Scientist: Which surface of the target does this minibinder cover?

Colleague: A patch of strands, loops and helices on an FAD-dependent monooxygenase from an unclassified Streptomyces, where nonpolar side chains lie among several arginines. The 74-residue binder meets it mainly through helix 3, along with helix 1 and its tail. All structures and outcomes here are computed, so they are plausible estimates rather than measurements.

Scientist: Here is the target: MSQLGSREDRVVRPDRPDRLDTDVVVVGAGPVGLMLAGELRLGGAEVTVLDRGEAPASRPRPRSSDLHTRTMEILDGRGLLGPLGSPPREMRGHFGRWAASSGADVRRRFELRGLTVTEEHVEAEAVGPAGPVRVRGRYLVGCDGGHSTVRRLTGARFPGRVLFAGDAADRRAPAGGRALDLGLQDAVNLGWKLAAAVRGWAPPGLLDSYDTERREAGRRVLATIRTQPHLLPGGPGGPGTDPPGPGTDPPRTLLGARIPHARLVTPWGPVMTTTAMLRPGRGLLLDLVGNPALRRAAHPWADRVAFVTARPEPGAPPGPLHGTGAVLVRPDGHIVWTAPAGTGAGLPRAMLRWFGAGQPSRPPSGIGD

And the starting binder: MLEHYKKTFKLVEQAEKAKSMKEINAILDEQQKLIDDFEAEFDIGEPDARELLDKMLDALDLAKHIGDIKFPLQ

Modelled complex:
Amino acid sequence: MSQLGSREDRVVRPDRPDRLDTDVVVVGAGPVGLMLAGELRLGGAEVTVLDRGEAPASRPRPRSSDLHTRTMEILDGRGLLGPLGSPPREMRGHFGRWAASSGADVRRRFELRGLTVTEEHVEAEAVGPAGPVRVRGRYLVGCDGGHSTVRRLTGARFPGRVLFAGDAADRRAPAGGRALDLGLQDAVNLGWKLAAAVRGWAPPGLLDSYDTERREAGRRVLATIRTQPHLLPGGPGGPGTDPPGPGTDPPRTLLGARIPHARLVTPWGPVMTTTAMLRPGRGLLLDLVGNPALRRAAHPWADRVAFVTARPEPGAPPGPLHGTGAVLVRPDGHIVWTAPAGTGAGLPRAMLRWFGAGQPSRPPSGIGD
Amino acid sequence: MLEHYKKTFKLVEQAEKAKSMKEINAILDEQQKLIDDFEAEFDIGEPDARELLDKMLDALDLAKHIGDIKFPLQ
């Protein structure tokens, strides 16, 4: 009687495992995957990170004190350096806390077993501590190392739904600390672009530019190794070396480069660095001369591009932004538009290309003429 | 106009000293109200009024950006 009634003691199991919904699934909770998760959160995308391992490995982590200058600038721009500007000694824990505090859903002891990719979504089949789970996102990113399970499980259908960063991207970068540097740069390049696609404002080709830019970056590193092996990471004058000192390097064009570090004074007194201005993970329109027309022109993009008026300190020697009227900067720190003083020529086109269509102007305090 | 300038200056100082995004949001609300009151009181077609309005709008953007730097995931 009660044995036949043990149906009342049985939990009615669903026909399918529980499903979790997110915007982006990240597979791998190493430094690259956790950096990407934090970047996605800054961009406003929901993210679930799946990692088959437990908390950080019992073995000591590789010494990361030899990070390239460019990677240090990236970490500084996100507020991830220590009080003395030192790199974090234990990156998985540090980045994990940052990603989690930003609202990323980091799931450890979740082993990826399968992928289903459709035109509209990706569904990861994983096994967690409480049994099977399905995690559905609009995109999935493999950050699971050189022996990537994601790469092994990925078929040819709908290739735009599954992306790769770090060693999982298989770009044949040099081993060691260089691989970590390149992987963190992958995360910073991808995160805002993928968040834009999720949020629906990504212009055409924005997400494609991830692969293009990161393949070119890898090509440049390989070319340097072949022709100038003394310029490997950590060597003098290599790629990602500190910005040139005064009088030792030729001038560089700003367009296409990462915004140089500069200390600037706002009209109301506060002093900021260009590095600090990028910390929120938004685009930046930096007005170096105080042109109210730029503020008005940028207003349709105010939800994704911060507008800041600031100038070099009076009496300081000419810095790297000397003679520039304004710059438009991507969330990853790359300059995509510049102008001389007193002009905003080409700003709407640059905004459309990198930030998509602007929102209609609200009737604001500035009385939109 | 001097009063609007002084209040705006104090609000930017408060943003630098703010200890939470809640405090930043209160500062932004107060600055927006100050801007709205200014636009209701003055003819913004006049050059001096337009110049101060542009400065008050710059202060609003600056205070917002200070908040985003200090509390970036709020």

Each step edits the parent, the best design so far. What do Y5K and E39M do?

Colleague: Binder Tyr5, in helix 1, rests against target Trp268, while Glu39 in helix 2 has no stable contact. The pair ranks far worse, and the binder cannot be placed reliably. Losing an aromatic contact may contribute, but the two edits cannot be separated.

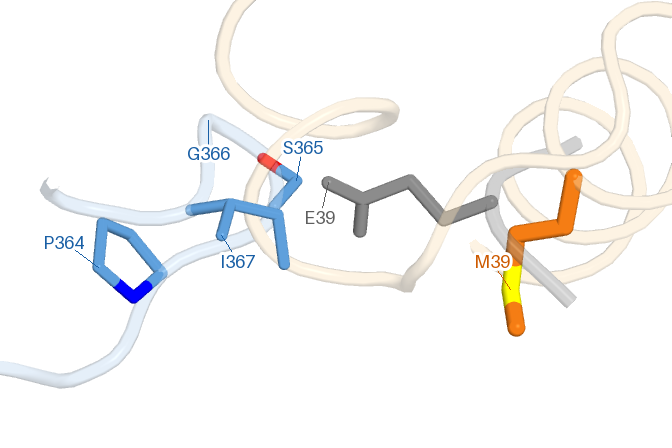
E39M overlaid on the parent's pose near target Pro364 to Ile367, with the old side chain gray, the new one orange and target residues blue. Each close-up shows one of several predicted models, with close polar atoms joined by dashes; the discussion ignores those that don't recur across predictions.

Scientist: What about L60I with H65F?

Colleague: Both are in helix 3. Leu60 has no regular partner, while His65 hydrogen-bonds to the backbone of target Met277 and lies against that residue, Pro280, Ala306 and Val308. This step is expected to enhance affinity, and both edits are kept. Ile60 just grazes target Ile367, and Phe65 sits among target Met272, Met277, Leu284, Ala306 and Val308. That nonpolar pocket probably suits a phenyl ring enough to offset the lost hydrogen bond, though this step alone cannot assign the credit.

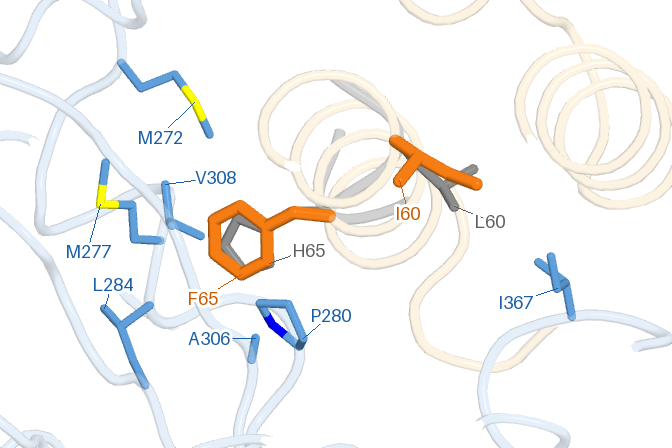
H65F and L60I with target Met272, Met277, Pro280, Leu284, Ala306, Val308 and Ile367.

Scientist: And D58E with P72S?

Colleague: Asp58 in helix 3 forms a salt bridge with target Arg295, and Pro72 in the tail brushes target Leu42, Arg279 and Pro280. Together the edits are expected to hurt badly. Ser72 keeps those light contacts, but Glu58 leaves Arg295 and hydrogen-bonds to target Thr309. The longer acid may fit the salt bridge poorly, and removing proline may also loosen the tail.

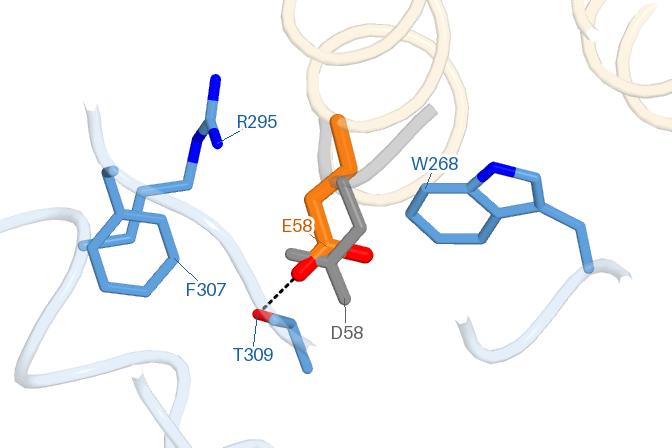
D58E with target Trp268, Arg295, Phe307 and Thr309.

Scientist: How does L73F fare?

Colleague: Leu73, in the tail, lies against target Arg41, Leu42 and Ser102. The edit ranks far worse than the parent. No dependable pose emerges, so there are no new contacts to explain why.

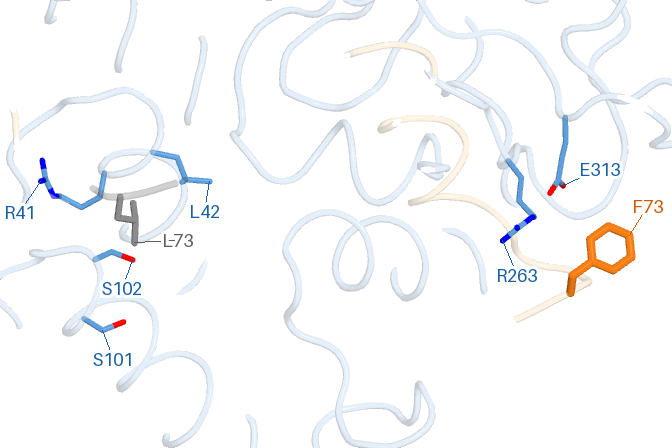
L73F overlaid on the parent's pose near target Arg41, Leu42, Ser101 and Ser102.

Scientist: What happens with F9M?

Colleague: Phe9 in helix 1 leans on target Trp268. The edit is expected to help and joins the parent. Met9 touches the same tryptophan, while binder Tyr5 loses contact with it and binder Lys64 comes near the like-charged target Arg282. A flexible side chain may fit the indole ring more comfortably, but the contacts show no obvious gain.

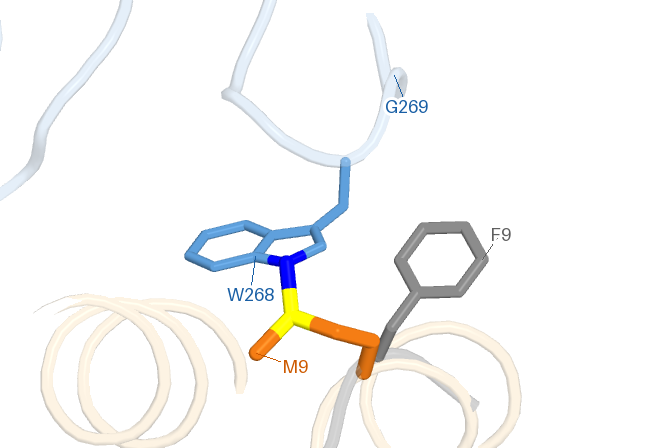
F9M beside target Trp268 and Gly269.

Scientist: What does F65H do?

Colleague: Binder Phe65 occupies the pocket lined by target Met272, Met277, Leu284, Ala306 and Val308. Restoring histidine is expected to reduce affinity sharply. The binder adopts a different pose, with His65 against target Gly218. Because binder Ile60 is retained, this isolates position 65 and suggests that the less polar ring anchors the binder.

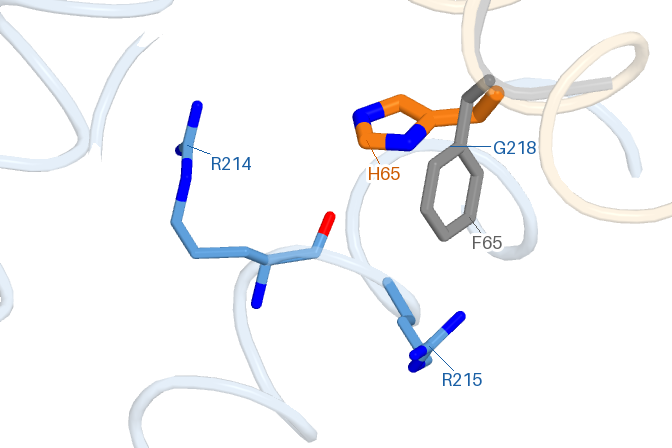
F65H, with the parent overlaid on the variant's pose, near target Arg214, Arg215 and Gly218.

Scientist: And L57K?

Colleague: Leu57 in helix 3 lies along target Arg295 and makes a backbone hydrogen bond to it. The variant ranks far worse than the parent. Lys57 only skims the arginine, and binder Asp54 loses its contact with target Pro292. Placing a positive charge beside another is a likely cause.

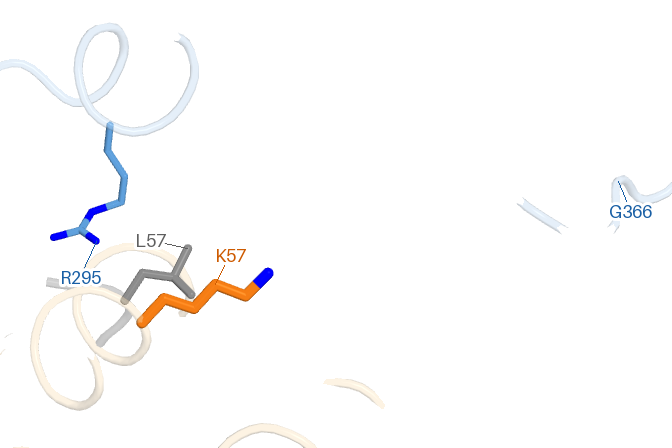
L57K with target Arg295 and Gly366.

Scientist: How about L57W with I69E?

Colleague: Leu57 again starts against target Arg295, while Ile69, further along helix 3, touches target Arg279 and Pro280. These edits are expected to hurt greatly, and the binder's position becomes uncertain. Tryptophan may be too bulky, or glutamate may spoil a nonpolar contact, or both.

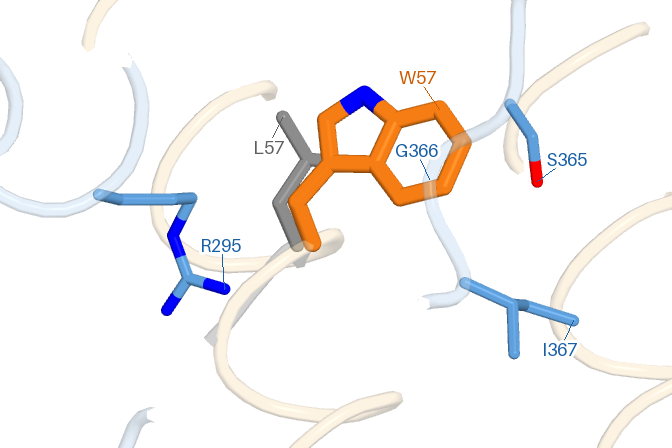
L57W overlaid on the parent's pose near target Arg295, Ser365, Gly366 and Ile367.

Scientist: What does L73F do on the present parent?

Colleague: Binder Leu73 still meets target Arg41, Leu42 and Ser102. Here the edit ranks better and is carried forward. Phe73 keeps those partners and also reaches target Trp98. Elsewhere, binder Leu62 leaves target Trp268, and binder Lys64 is no longer close to target Arg282. The aromatic contact may help, yet the same edit ranks far worse on a parent differing only by F9M. The contacts do not explain that reversal, so the benefit may depend on context or reflect uncertainty in the prediction.

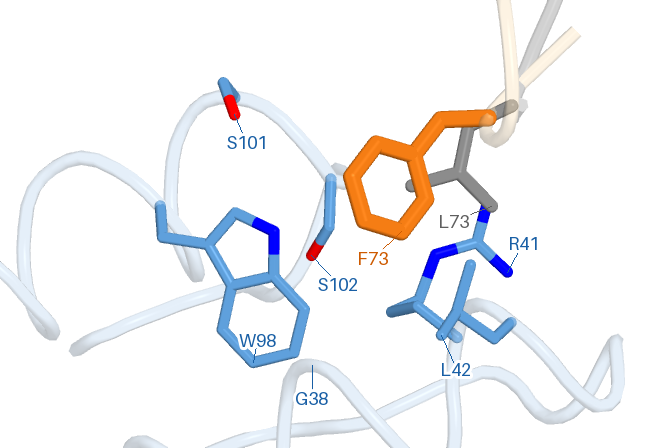
L73F with target Gly38, Arg41, Leu42, Trp98, Ser101 and Ser102.

Scientist: What about D54P?

Colleague: Asp54 in helix 3 sits against target Pro292. Proline is expected to reduce affinity greatly, and no trustworthy placement results. It lacks the backbone amide hydrogen used in helical bonding, so it probably distorts the main binding helix.

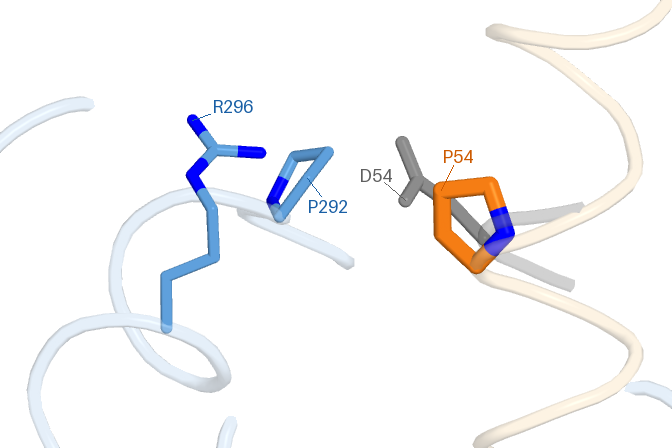
D54P overlaid on the parent's pose near target Pro292 and Arg296.

Scientist: And E13D with L62V?

Colleague: Glu13 in helix 1 makes no lasting contact, while Leu62 in helix 3 touches target Thr266 and Met272. This combination ranks far worse. Asp13 also lacks a partner, Val62 keeps Thr266 but loses Met272, and binder Glu16 comes off target Pro270. Valine may be too short, though both new residues also favor helices less than those they replace.

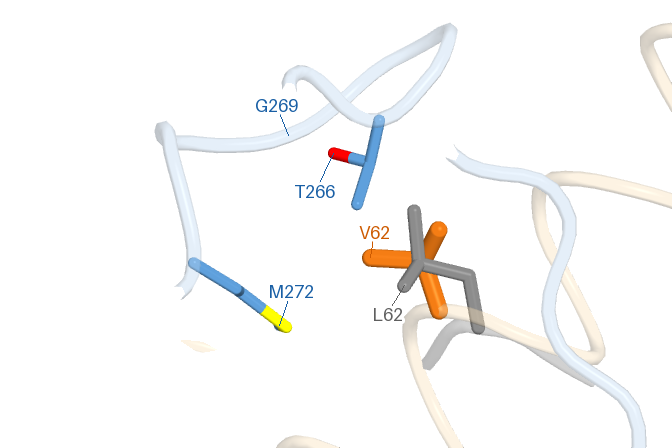
L62V with target Thr266, Gly269 and Met272.

Scientist: What does F65R do?

Colleague: Binder Phe65 starts among target Met272, Met277, Leu284, Ala306 and Val308. Arginine is expected to hurt severely, leaving no settled pose. Burying a charge there is probably costly, consistent with the pocket's predicted preference for phenylalanine over histidine.

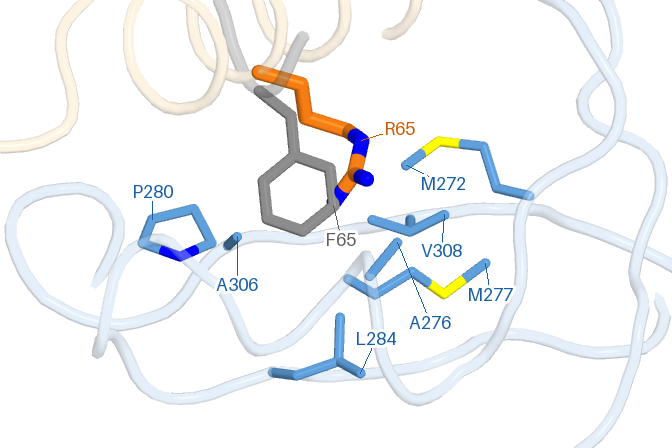
F65R overlaid on the parent's pose near target Met272, Met277, Leu284, Ala306 and Val308.

Scientist: How does E39N fare?

Colleague: Glu39 in helix 2 has no consistent contact with the target. The edit ranks worse, so the parent stands. Asn39 finds no partner either, and binder Leu62 regains target Trp268, which does not explain the decline. Asparagine may simply support the helix less well.

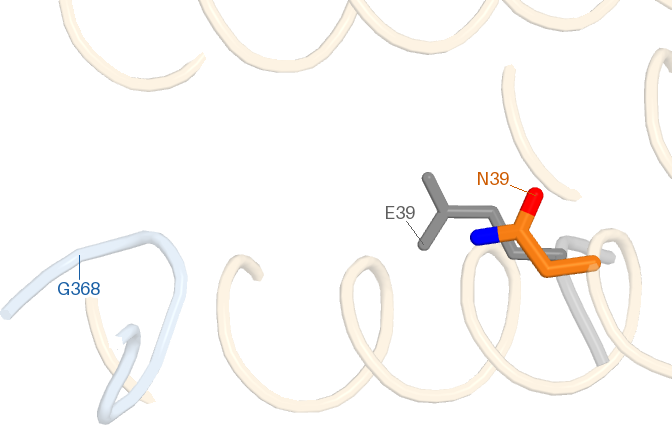
E39N with target Gly368.

Scientist: Which design is best overall?

Colleague: The one carrying F9M, L60I, H65F and L73F, which ranks far better than the start and has a confidently predicted interface: MLEHYKKTMKLVEQAEKAKSMKEINAILDEQQKLIDDFEAEFDIGEPDARELLDKMLDAIDLAKFIGDIKFPFQ

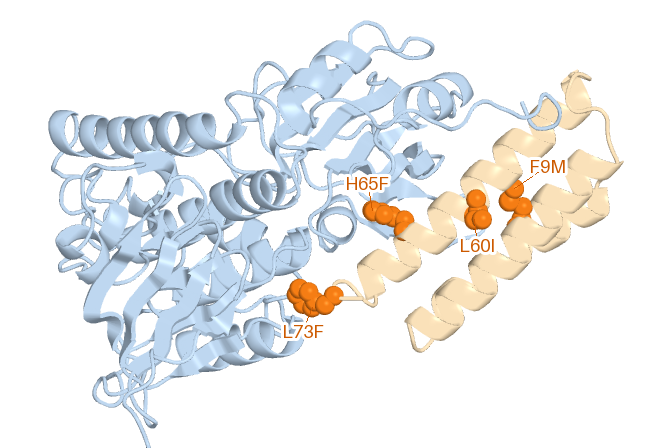
The whole complex, with the target pale blue, the binder pale orange and side chains that differ from the start as orange spheres.

Scientist: What does this target want from a binder?

Colleague: The predictions favor an intact helix 3 that places Phe65 in the nonpolar pocket, with Leu62, Ile66 and Ile69 around target Met272. At target Arg295, they favor nonpolar Leu57 and salt bridges from Asp58 and Asp61. Binder Met9 and Val12 cover target Trp268, and Phe73 reaches target Trp98, though it is favored only in the design with Met9. The predictions disfavor polar or charged side chains at 65, lysine at 57 and proline at 54. Less certainly, since each comes with a second edit, they also disfavor a longer acid at 58 and a shorter side chain at 62.